The target was a YCII-related domain-containing protein from Chitinibacteraceae, possibly a single domain of a longer chain, and the binder was an antibody Fv.

Target sequence: MRYIVRFHDRPDTAALRHEVLAAHLAWLEQHRDQVLVAGSLWPEAAERAEGGLWIVEADSEAAIRDWMQTDPFWTCGLRASVEIFRWRKAFPERNVAV

Starting antibody: VH: EVQLQESGPSLVKPSQTLSLTCSVTGDSITIGSISWIRKFPGNKLEYMGYILKEGEKYYHPSLKSRISITRDTSKNQHYLQLSSVTTEDTATYYCANLYTGYWGEGTLVTVSA VL: DIVLTQSPATLSVTPGDSVSLSCRASQSVFITLHWYQQKSHESPRLLIKYATELHSGIPSRFSGSGSGTDFTLSINSVETEDFGMYFCQQRFTDLETFGGGTKLEIK

The site ran from target R10 through the D12–T13 loop into a helical stretch from A14 to V20, with T75 to G77 and E47–R48 nearby. Numbering is sequential along each chain, and antibody residues are marked heavy or light. Every structure here was modeled, and every binding outcome is a prediction rather than a measurement. Each mutant was built on the current lead, initially the starting antibody, and compared with it.

Heavy L52M + light Y50E lowered the predicted affinity. The methionine kept the leucine's contact with target H18 and also reached A14. Light Y50 had hydrogen-bonded to target E19 and rested against V20, whereas the glutamate found no steady partner. Trading that ring for an acid near E19 was the likelier cost, though neither replacement was tested alone.

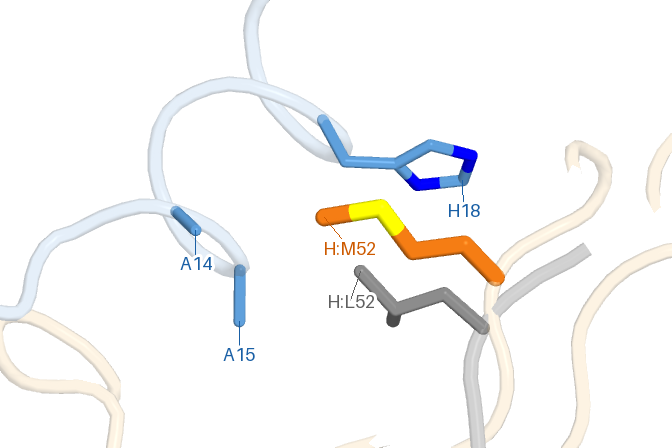
Heavy L52M near target A14, A15 and H18, with the old side chain gray, the new one orange and the target blue. Here and below, any dashes link polar atoms that lie close in one sampled model; some don't hold up in repeat predictions, and the text doesn't count them.

With light F30I + D94N in place, the antibody was expected to bind far worse. Light F30 had lain against target R10, C76 and G77. Light D94 had nestled along D12 to A14, hydrogen-bonding to the backbone of D12, A14 and A15 and forming a salt bridge with R48. The mutant could not be placed reliably, so the lost ring and lost charge were both suspects.

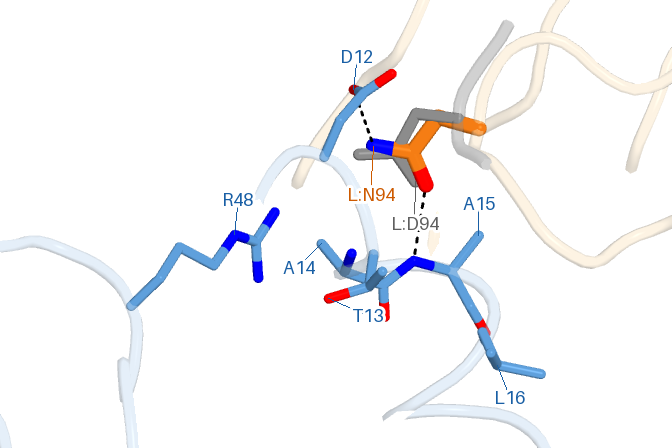
Light D94N beside target D12 to L16 and R48.

Light Y50W + D94K + E96W made the modeled complex much less stable, and its geometry was uncertain. Light E96 had sat uncomfortably near target E19, but any relief from removing that charge was outweighed. Lysine at light 94 would face the positive R48 and could not accept backbone hydrogen bonds as aspartate did.

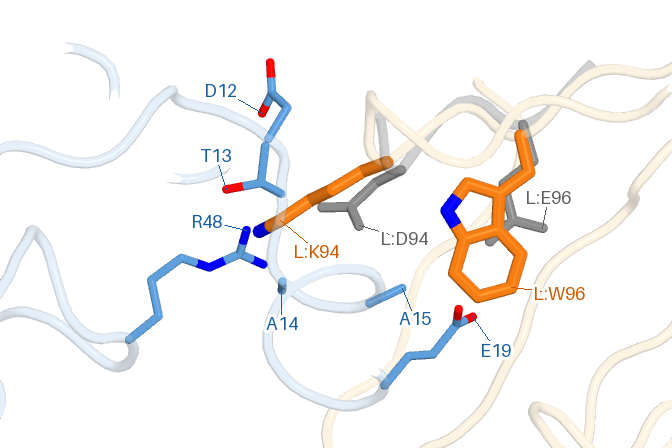
Light D94K and E96W overlaid on the earlier design's pose, with target D12 to A15, E19 and R48.

For heavy Y50R + light Y50R + light D94E, predicted association was strongly disfavored. The heavy and light tyrosines had covered target A15 and V20, respectively, small nonpolar side chains that probably suited rings better than charged groups. With no trustworthy structure, their loss could not be separated from the lengthening of light D94.

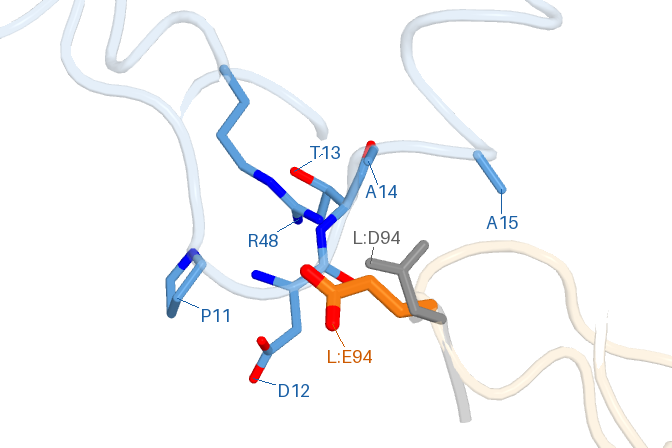
Light D94E overlaid on the earlier design's pose, with target P11 to A15 and R48.

Heavy E54G + E56L + Y99K was predicted to bind far more loosely. Heavy E54 had only grazed target H18, heavy E56 had brushed E47 and R48, and heavy Y99 had leaned on E19. The mutant settled into no clear orientation, and these modest contacts did not explain so large a drop.

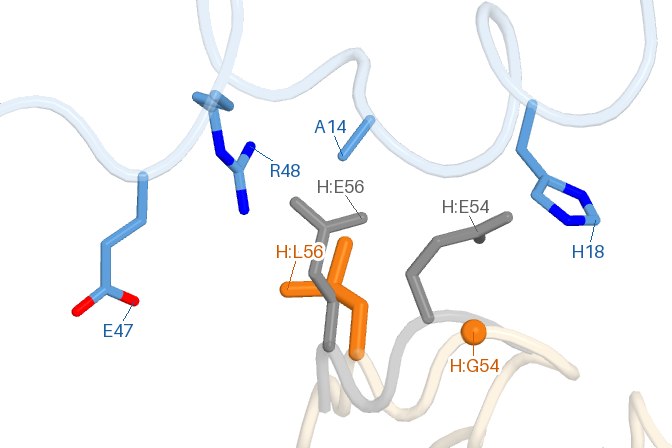
Heavy E56L and E54G overlaid on the earlier design's pose, with target A14, H18, E47 and R48.

Heavy E54T + heavy E56W + light Y50H brought a steep decline in computed affinity, again without a dependable structure. Histidine might have been too short to reproduce light Y50's hydrogen bond to target E19, but the replacements at the two peripheral heavy glutamates could also have contributed.

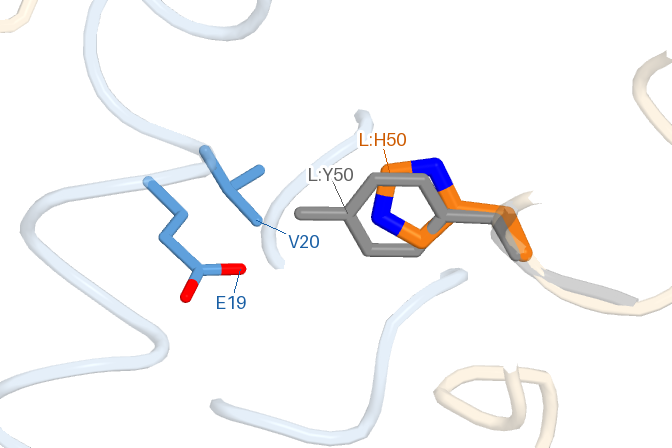
Light Y50H overlaid on the earlier design's pose, with target E19 and V20.

Carrying heavy Y50I + light V29Y + light T93H, the antibody was expected to bind much worse. Heavy Y50 had covered target A15, while light V29 had no steady contact and light T93 only skimmed D12. Larger side chains might have distorted the light loops, but the model was too uncertain to tell.

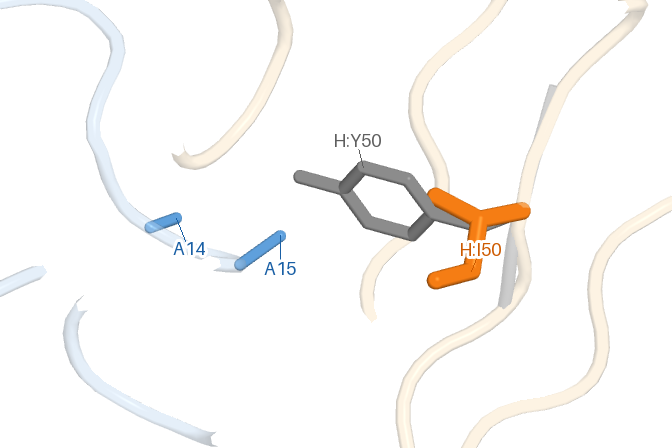
Heavy Y50I overlaid on the earlier design's pose, with target A14 and A15.

Light F30D + R91E left the predicted complex far less stable, with no convincing arrangement. One replacement put an acid where a ring had met target R10, C76 and G77. The other turned light R91's salt bridge with target E19 into a likely repulsion.

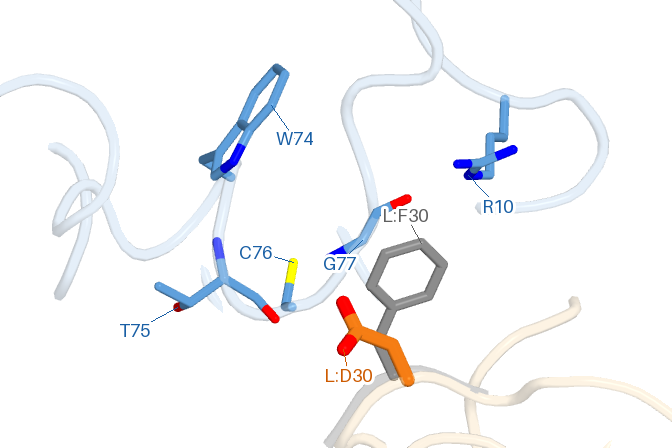
Light F30D overlaid on the earlier design's pose, with target R10 and W74 to G77.

With heavy E54N + light F30N + light I31F, modeled association was heavily disfavored. Light F30 and I31 had together covered target T75 to G77. A small polar residue beside a bulky ring may have fitted that surface poorly, although the mutant's own contacts remained unresolved.

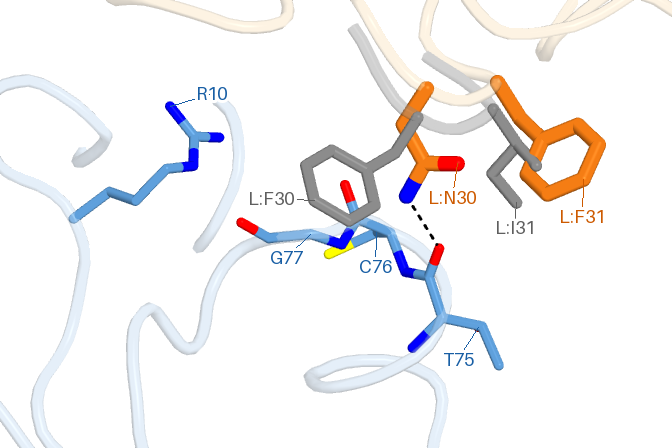
Light F30N and I31F beside target R10 and T75 to G77.

Heavy Y99K + light T32V was predicted to bind more tightly and became the current lead. Valine gave up threonine's hydrogen bond to the target C76 backbone but sat against both L16 and C76, a nonpolar setting that plausibly suited it. The lysine left tyrosine's contact with E19 to lie along H18 and hydrogen-bond to its backbone. Heavy S33 also met H18, while light Y50 lost its bond to E19. The credit belonged to the pair, though Y99K was evidently tolerable in different company.

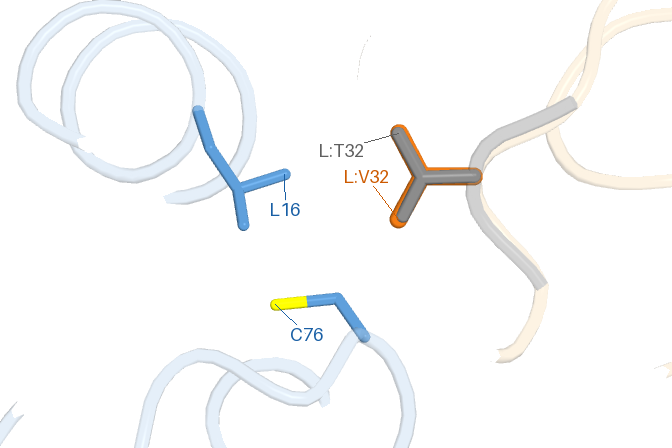
Light T32V beside target L16 and C76.

Light F92I + D94Y sharply reduced the predicted affinity, and no reliable complex emerged. Light F92 had spanned target R10, L16 and G77, which isoleucine would probably cover less fully. Tyrosine was also a bulky, neutral substitute for an aspartate held closely against the target backbone.

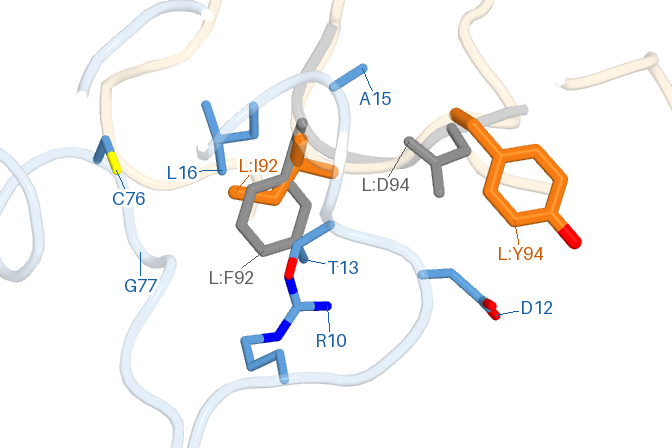
Light D94Y and F92I among target R10, D12, T13, A15, L16, C76 and G77.

With heavy E56L alone, the antibody was expected to bind better, and the replacement was kept. In the preceding lead, heavy E56 had formed a salt bridge with target R48, yet the leucine only brushed A14, E47 and R48. The contacts did not readily explain the gain. Perhaps an exposed salt bridge was worth little, and removing an acid near E47 helped. This also cast suspicion on heavy E54G in the earlier triple mutant, although light T32V had since changed the background.

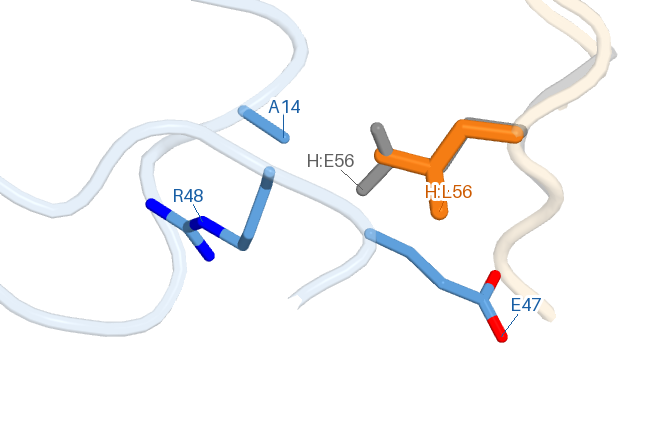
Heavy E56L beside target A14, E47 and R48.

Heavy S33R + Y50F + L98R left the modeled complex about as stable as before and was not carried forward. Heavy R98 formed a salt bridge with target E19, which leucine had scarcely reached. Heavy R33 still touched H18 but lacked serine's hydrogen bond, so gain and loss may have canceled. Phenylalanine preserved the contact with A15, suggesting that heavy Y50's hydroxyl was dispensable.

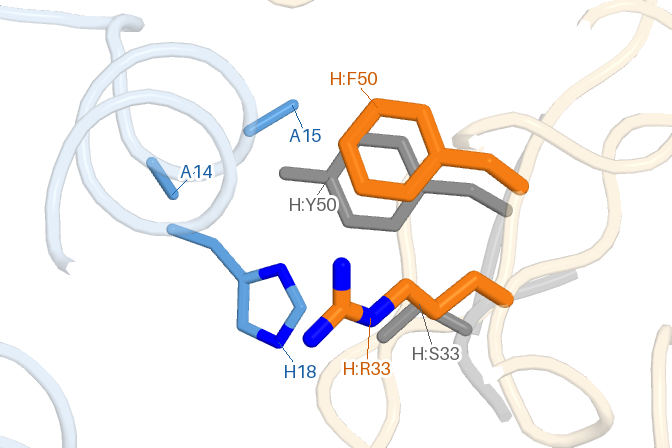
Heavy Y50F and S33R near target A14, A15 and H18.

For light E53T + L95N + E96Q, predicted association was favored, making this the current lead. Light positions 53 and 95 had no steady target contact before or after. Glutamine at light 96 removed the negative charge near target E19 and lightly touched A15. Reduced repulsion was the simplest explanation, although that replacement was not isolated.

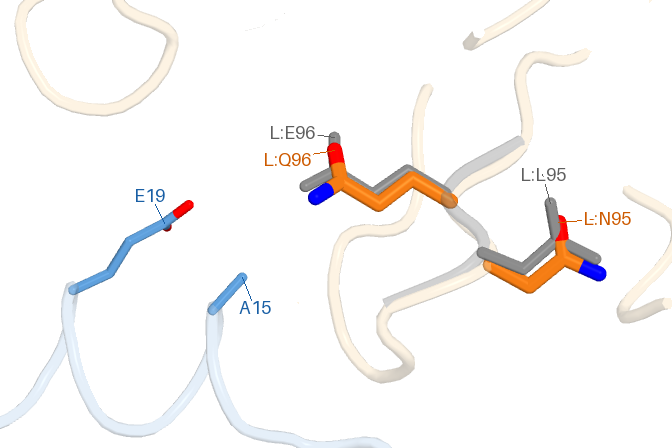
Light E96Q and L95N with target A15 and E19.

Light T52S was predicted to bind much like the current lead, which stayed in place. Neither side chain made steady contact with the target, so losing a methyl group plausibly mattered little.

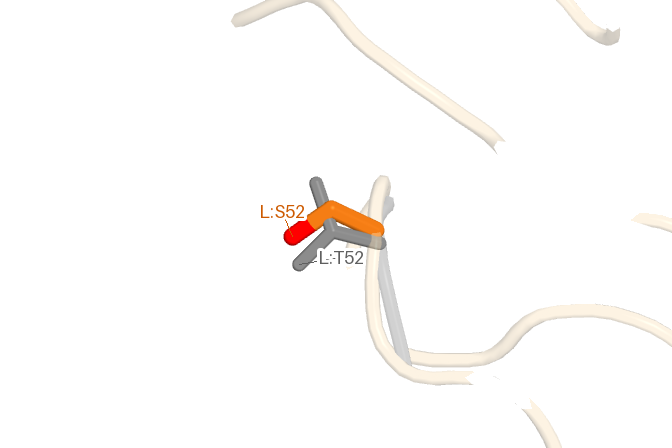
Light T52S, with no target residue close enough to be drawn.

Heavy K53P + light T52S left the computed affinity about the same and was not adopted. Proline rested against target H18, which lysine had only grazed, but heavy S33 lost its hydrogen bond to that histidine. The two effects may have balanced, while light S52 again had no steady partner.

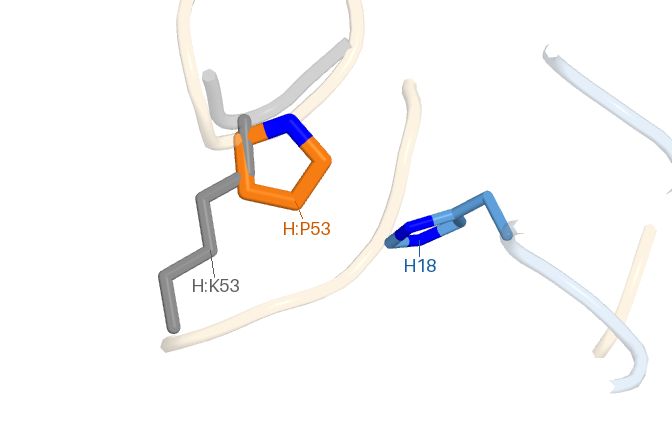
Heavy K53P beside target H18.

With heavy Y50V + light F30H + light R91I in place, the antibody was expected to bind far worse. Valine lost the contact with target A15, and histidine kept G77 but lost R10 and C76. Isoleucine touched L16 and E19 but could not replace arginine's salt bridge. Light F92 also slipped off L16. New hydrogen bonds from light F92 to target R10 and from light D94 to the T13 backbone apparently did not compensate.

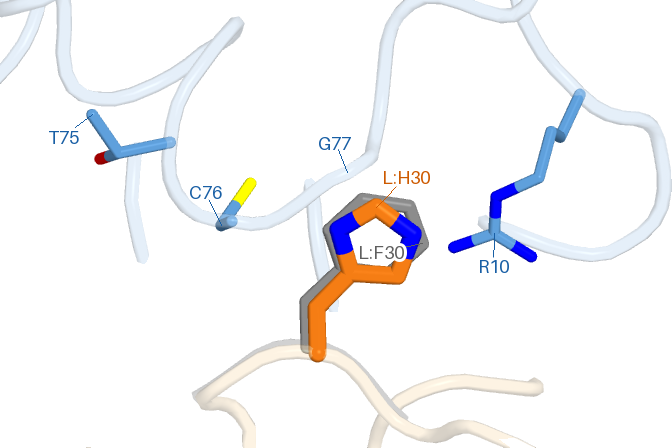
Light F30H beside target R10 and T75 to G77.

Light D94E alone made the predicted complex less stable. Glutamate still touched target D12 and T13 and bonded to the A15 backbone, but lost aspartate's hydrogen bonds to the backbone of D12 and A14. Light F30 lost R10, and light F92 left L16 while gaining a backbone hydrogen bond to R10. Since the charge was unchanged, the extra methylene probably spoiled a close fit.

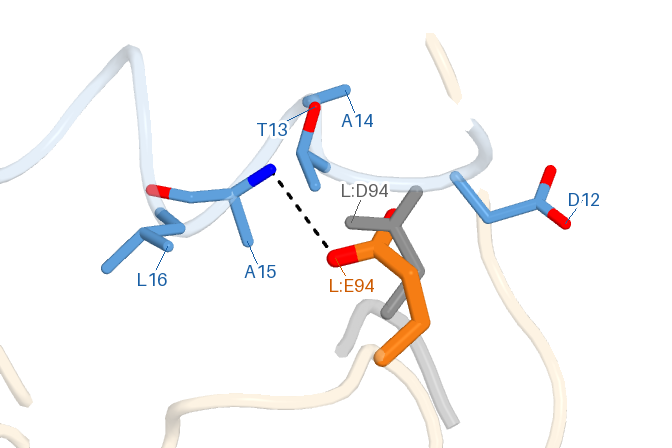
Light D94E beside target D12 to L16.

The best design overall carried heavy E56L + Y99K and light T32V + E53T + L95N + E96Q. It was predicted to bind far better than the starting antibody, with a confidently modeled interface. In that model, heavy K99 lay against target E19 and bonded to its backbone, heavy L56 rested on R48, and light Y50 again hydrogen-bonded to E19.

Final antibody: VH: EVQLQESGPSLVKPSQTLSLTCSVTGDSITIGSISWIRKFPGNKLEYMGYILKEGLKYYHPSLKSRISITRDTSKNQHYLQLSSVTTEDTATYYCANLKTGYWGEGTLVTVSA VL: DIVLTQSPATLSVTPGDSVSLSCRASQSVFIVLHWYQQKSHESPRLLIKYATTLHSGIPSRFSGSGSGTDFTLSINSVETEDFGMYFCQQRFTDNQTFGGGTKLEIK

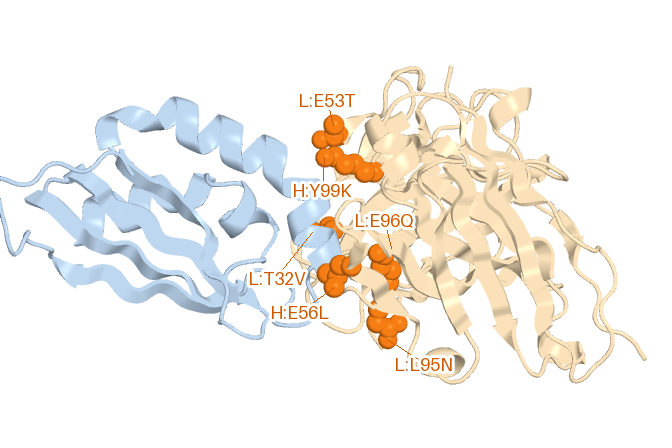
The whole final complex, with the target pale blue, the antibody pale orange and side chains that differ from the start as orange spheres.

For this target, the predictions favored a short aspartate at light 94, fitted against the backbone from D12 to A15 despite D12's like charge. Around target E19, they favored positive or neutral partners: arginine at light 91, tyrosine at light 50, glutamine at light 96 and lysine at heavy 99. The surface formed by target R10, L16 and T75 to G77 suited nonpolar cover from light F30, I31, V32 and F92. On the heavy side, the favored arrangement had an aromatic ring at 50 over target A15, S33 and L52 against H18, and leucine in preference to glutamate at 56.

The predictions argued against lengthening light D94, placing acids near target E19, or giving up the rings at light 30, light 92 and either position 50. Only the first of those warnings rested on a single replacement, with the others inferred from combinations. Extra contacts alone were a poor guide, since one mutant gained a salt bridge with no predicted benefit and another lost one and improved.